# Side-chain changes in a minibinder for a Synechococcus HEPN domain-containing protein

The target is a HEPN domain-containing protein from Synechococcus: MIKPEATSLLRIARRDLVAASFLHEPHASEASWGLLIHQVLEKVLKAWLVNLDVPVPPAYDLKILIRLLHQQNVNITELENFTVFSQFAAQCRHESDPDPLHLNRRFWEIRAEELVNHLSTMAK

The starting binder is: MTFLKQLNIELADALAKKAKSDDEISAELRSVRKDVDDTPSNDFDILGALLSKLTAILVVFYDKFVNN

Computed backbone of the complex, before any changes:
Amino acid sequence: MIKPEATSLLRIARRDLVAASFLHEPHASEASWGLLIHQVLEKVLKAWLVNLDVPVPPAYDLKILIRLLHQQNVNITELENFTVFSQFAAQCRHESDPDPLHLNRRFWEIRAEELVNHLSTMAK
Amino acid sequence: MTFLKQLNIELADALAKKAKSDDEISAELRSVRKDVDDTPSNDFDILGALLSKLTAILVVFYDKFVNN
Repeated sequence: MIKPEATSLLRIARRDLVAASFLHEPHASEASWGLLIHQVLEKVLKAWLVNLDVPVPPAYDLKILIRLLHQQNVNITELENFTVFSQFAAQCRHESDPDPLHLNRRFWEIRAEELVNHLSTMAK
Repeated sequence: MTFLKQLNIELADALAKKAKSDDEISAELRSVRKDVDDTPSNDFDILGALLSKLTAILVVFYDKFVNN
């Protein structure tokens, strides 16, 4: 069963993911899109920790959250692929864009959605 | 400007384009866009709250768009 706080985080993550779909080329920068995808991933990983009764740190760093999940015996192989998004969060308070990664936005939106859906179905 | 403010601007503008058929949603998005414009680029707490407000508006817009 998924806990109420985790359900709330997943609902917000899904909202952020839908919002990211409005930030596609040519009118939105990769950095804006990437930051919003990072918000999705942060919330999903925090929701996972909440469902495992692991205290959620105030960290936004995906690597920290993934390490905590690994300590709970979660298979992190696919999760580590998402750390490519860390630079967008690290740069969000600066006036210069991160170096472009030229990510396939639809590909990563699908991967992020699969992760959200995976967590959402664990409650059943 | 900081990239957090740029995200707020870009998301608000993208949502406004999608809300063209609903005057109530468009008015609310214009209000949030004005708040973003008036917010200093380094006020990360307010910009974070405005981003959350934009995503919350998206839920209302999404429901009307999907449930028509």

All structures and binding outcomes here are predictions from computer models, not measurements.

1. The predicted affinity conferred by L to K at position 15 falls far below that of the starting design. In the binder's first helix, L15 rests against the target's F22, whereas the lysine variant has no reliable bound pose. The likely cause is that a charged side chain is a poor partner for this aromatic ring.

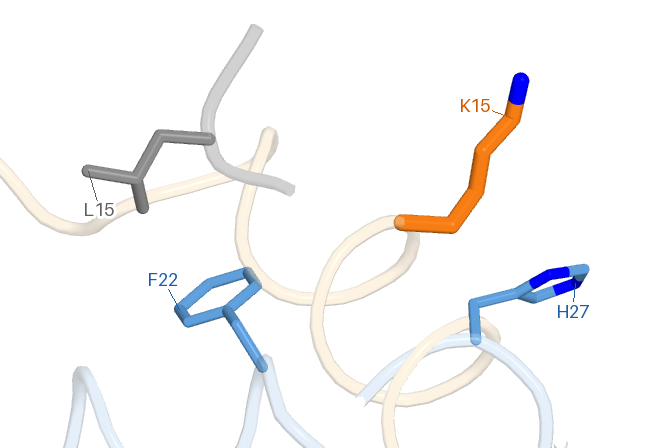
L to K at position 15, laid onto the earlier design's pose, with the old side chain gray, the new one orange and target residues F22 and H27 blue. Dashes in these pictures mark polar contacts in a single prediction; some don't hold up in repeat predictions, and the text doesn't count them.

2. Against the starting design, the variant with G to S at position 48 roughly ties on predicted affinity. This site in the binder's third helix makes no lasting contact with the target as either residue, so the added hydroxyl seems to have nothing to engage. Glycine stays.

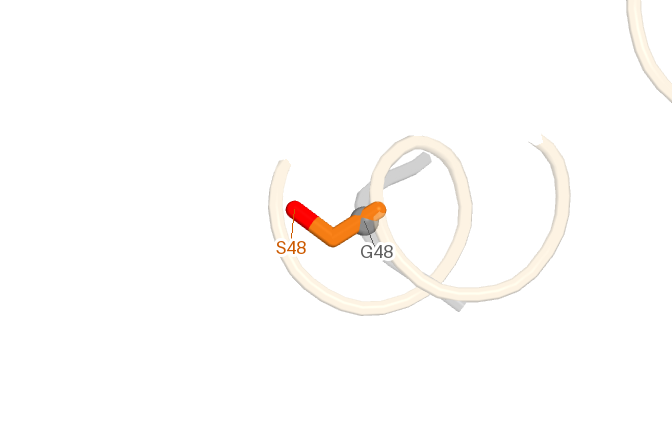
G to S at position 48, with no target residue near enough to draw.

3. Changing M to A at position 1 is expected to weaken binding. M1, in the binder's opening loop, only grazes the target's H94 and E95, yet the alanine variant cannot be placed on the target with confidence. Such light contacts do not readily explain the loss.

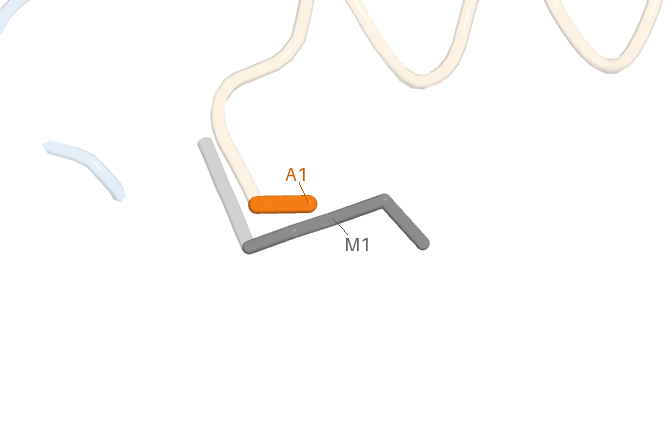
M to A at position 1, with no target residue close enough to show.

4. Grafting F to L at position 3 onto the starting design greatly improves its modelled grip on the target. At the start of the first helix, F3 lies against the target's A31, C92 and D97. Leucine gives up D97, keeps the others and adds L35 and Q91, while the backbone hydrogen bonds to the target's C92 and H94 persist. A branched aliphatic side chain apparently fits this largely nonpolar site better than a flat ring. This variant becomes the best design so far.

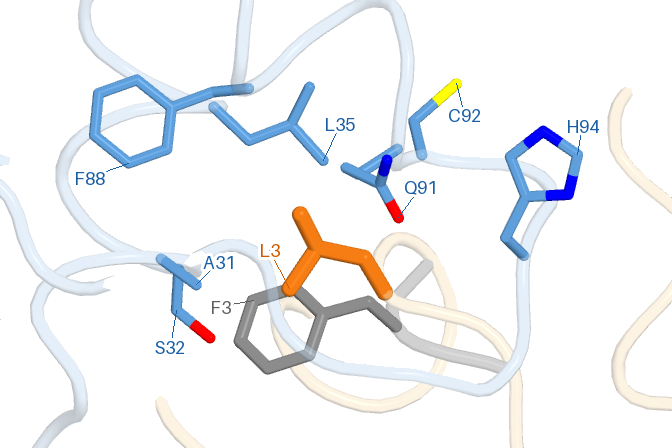
F to L at position 3, among target residues A31, S32, L35, F88, Q91, C92 and H94.

5. What F to V at position 61 does in this round is sharply reduce predicted binding. F61, in the third helix, has no stable contact with the target. Valine only brushes the target's F22, and the binder's F65 loses its packing against that ring. The large side chain may support the neighbouring packing indirectly in this design, and F61 is retained.

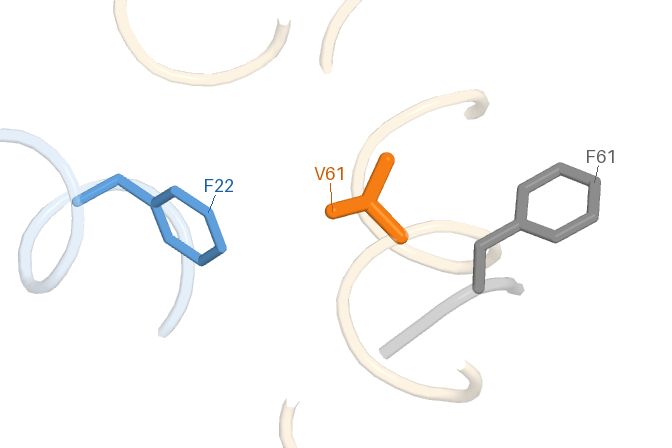
F to V at position 61, with target residue F22.

6. With E to Q at position 10, the binder's predicted engagement with the target fades. From the first helix, E10 touches the target's A28 and hydrogen-bonds to S29, S32 and the backbone of S29. Glutamine keeps only the bond to the backbone. A carboxylate, which accepts hydrogen bonds on both oxygens, probably suits this cluster of donors better than an amide.

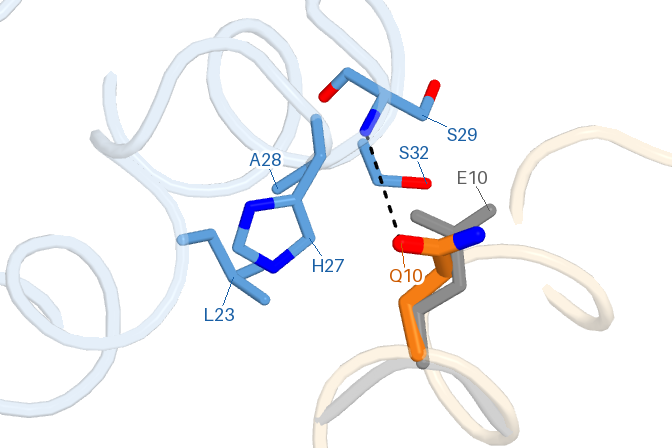
E to Q at position 10, near target residues A28, S29 and S32.

7. The computed affinity conferred by L to I at position 11 trails that of the best design so far by a wide margin. L11, in the first helix, meets the target's A19 and L23, and isoleucine keeps L23 but trades A19 for L36. The two residues match in size, so shape is the likely cause, with branching near the backbone fitting less well.

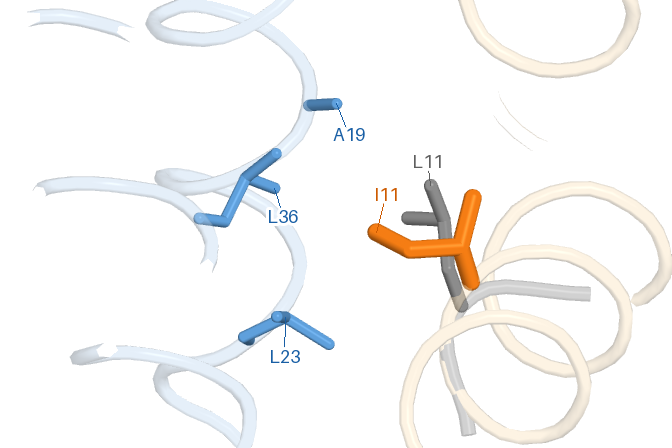
L to I at position 11, with target residues A19, L23 and L36.

8. Against the best design so far, the variant with A to N at position 56 comes out about even on predicted affinity. Either residue at this third-helix site merely skims the target's R15. The binder's T55 gains contact with the target's A19, but without clear benefit, and alanine stays.

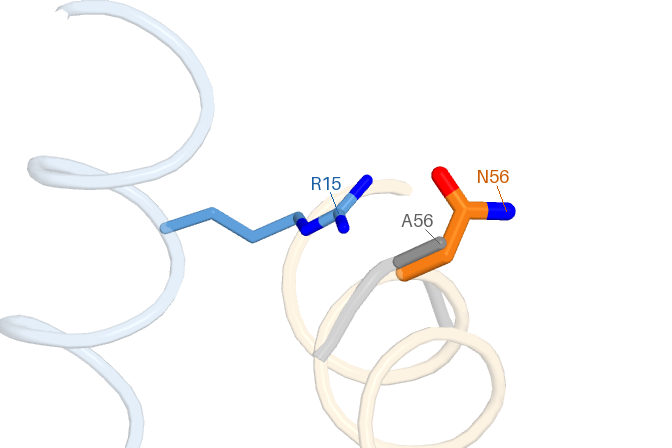
A to N at position 56, beside target residue R15.

9. Changing F to Y at position 44 is expected to leave binding much as it is. Both rings lean from the third helix onto the target's R93. The ring they share seems to supply the contact, with little added by the hydroxyl, and the change is not carried forward.

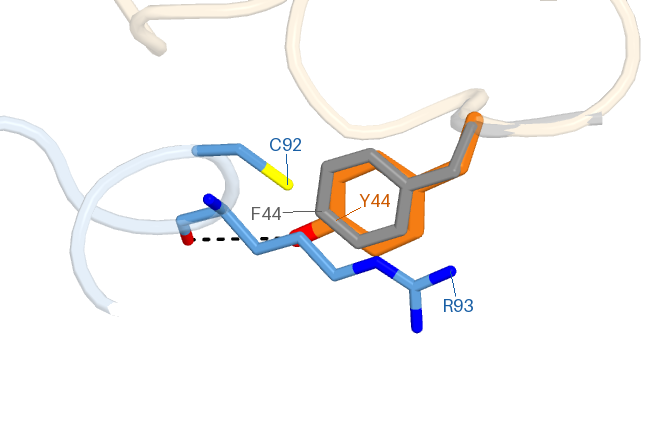
F to Y at position 44, with target residues C92 and R93.

10. Introducing Q to W at position 6 into the best design so far loosens its modelled grip. Q6, in the first helix, hydrogen-bonds to the target's S29, while tryptophan makes only glancing contact with S29 and S32. The binder's E10 and L51 gain packing against the target's S29 and L36 respectively, but its L11 loses the target's L23. The bulky ring may unsettle the fit around this polar patch.

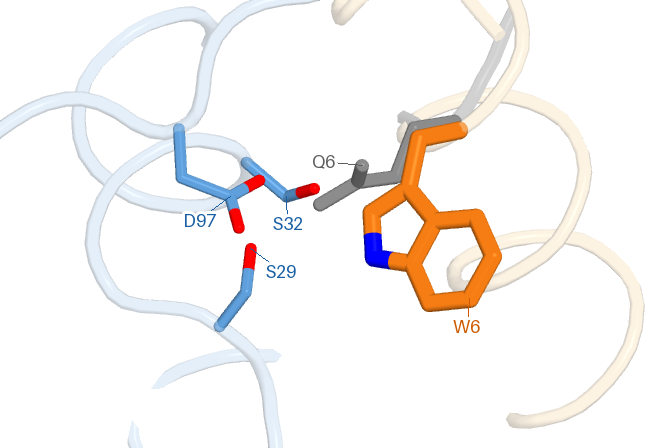
Q to W at position 6, near target residues S29, S32 and D97.

11. What T to V at position 55 does, basically, is leave predicted binding as it was. These similarly shaped residues both sit against the target's R15 from the third helix, which suggests that the hydroxyl matters little. Threonine remains.

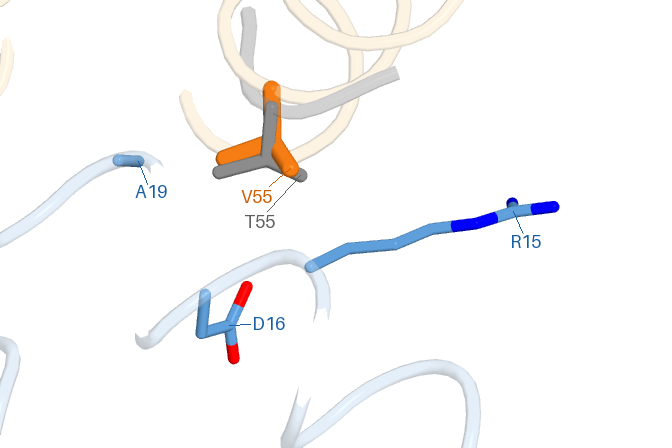
T to V at position 55, with target residues R15, D16 and A19.

12. With Q to K at position 6, engagement with the target is predicted to remain about steady. The hydrogen bond to the target's S29 gives way to a salt bridge with its D97. One polar interaction plausibly makes up for the other, a compensation that tryptophan lacks. Glutamine is kept.

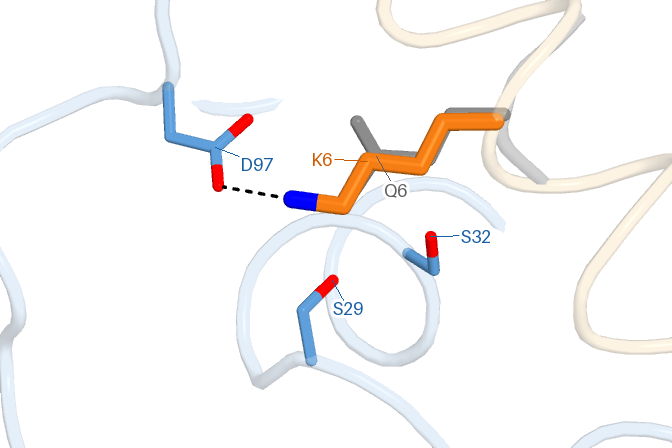
Q to K at position 6, near target residues S29, S32 and D97.

13. The predicted affinity conferred by L to A at position 58 exceeds that of the best design so far. L58, in the third helix, contacts the target's V18, A19 and F22, and alanine keeps A19 and F22. The binder's T55 now reaches A19 and its V59 reaches V18, although its F65 leaves F22. A smaller side chain may let the helix settle more snugly against the target. The change is carried forward alongside L3.

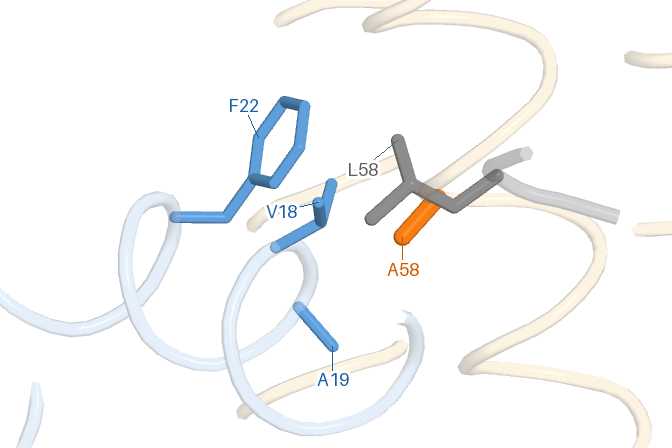
L to A at position 58, facing target residues V18, A19 and F22.

14. Against the best design so far, the variant with L to H at position 4 loses on computed affinity. This first-helix position keeps its backbone hydrogen bond to the target's C92 but no longer packs against that residue, and the binder's L3 loses the target's Q91. The more polar histidine seems unable to reproduce leucine's close fit.

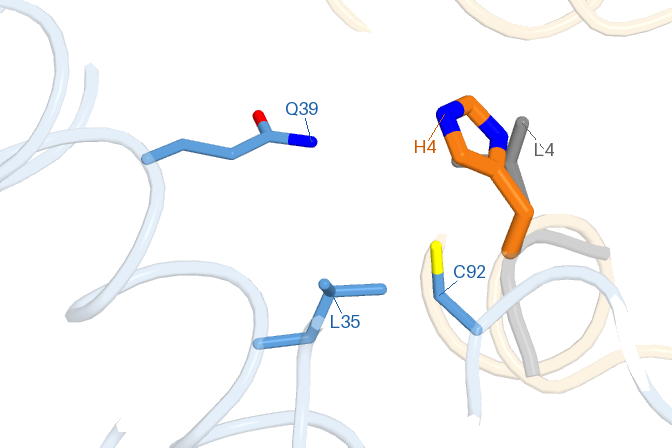
L to H at position 4, with target residues L35, Q39 and C92.

15. Changing A to L at position 14 is expected to weaken binding. A14, in the first helix, sits against the target's F22, whereas leucine contacts the target's L23 instead. The space beside the ring probably suits a methyl group and forces a longer side chain elsewhere.

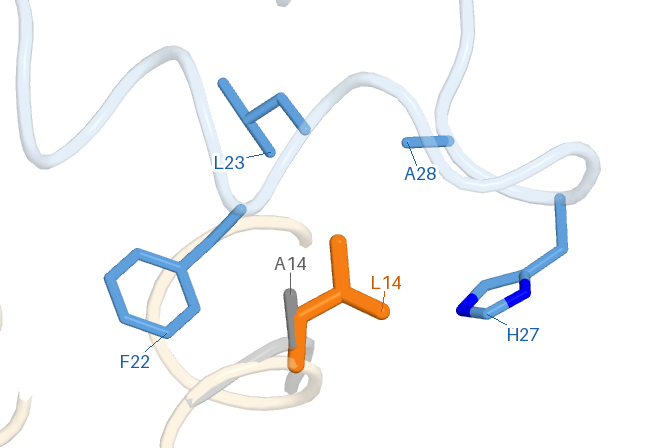
A to L at position 14, near target residues F22, L23, H27 and A28.

16. Grafting F to V at position 61 onto the best design so far improves its predicted grip. With A58 present, F61 rests on the target's F22. Valine preserves that contact, and the binder's V66 now reaches the ring too. The same change is strongly unfavorable in round 5, where the design differs only in having L58. Shortening residue 58 may reseat the third helix so that a compact residue fits better at position 61. The change is kept.

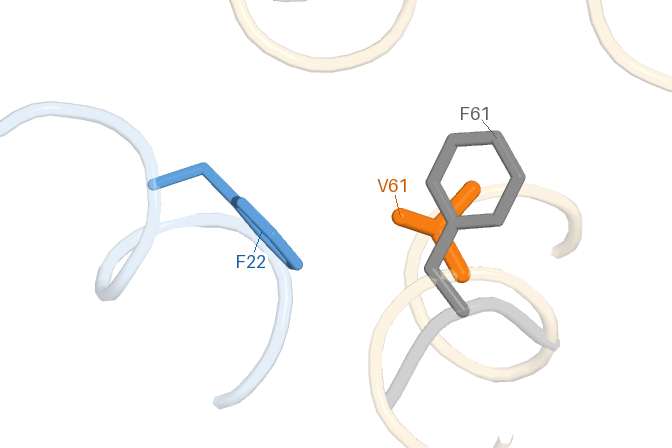
F to V at position 61, beside target residue F22.

The best design overall combines F to L at position 3, L to A at position 58 and F to V at position 61. Its interface is modelled with confidence, and it is predicted to bind far better than the starting design.

Its sequence is: MTLLKQLNIELADALAKKAKSDDEISAELRSVRKDVDDTPSNDFDILGALLSKLTAIAVVVYDKFVNN

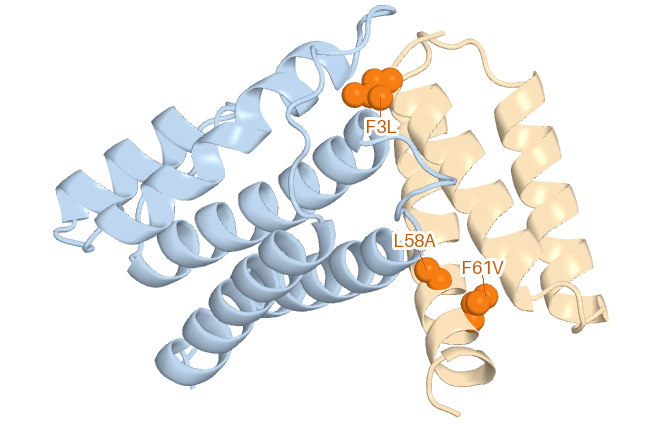
The final complex, with the target pale blue, the binder pale orange and the side chains that differ from the start as orange spheres.

The predictions favor a binder whose first and third helices present closely fitted nonpolar side chains. In the first helix, they prefer leucine at positions 3 and 4, where the backbone also hydrogen-bonds to the target's C92. They also prefer leucine at position 11 against the target's A19 and L23, and alanine at 14 with leucine at 15 against its F22. The target's S29 and S32 are better served by glutamate than glutamine at position 10, while position 6 accepts a long polar residue, either glutamine or lysine. Changes to avoid include phenylalanine at 3, histidine at 4, tryptophan at 6, isoleucine at 11, leucine at 14, lysine at 15 and, for unclear reasons, alanine at 1.

In the third helix, either ring tested at position 44 serves against the target's R93, and the changes tried at 48, 55 and 56 make little predicted difference. Along the target's V18, A19 and F22, the predictions favor alanine at position 58 with valine at 61, supported by contacts from the binder's T55, V59, Y62 and V66. Positions 58 and 61 are best chosen together, since valine at 61 is favored alongside A58 and strongly disfavored alongside L58.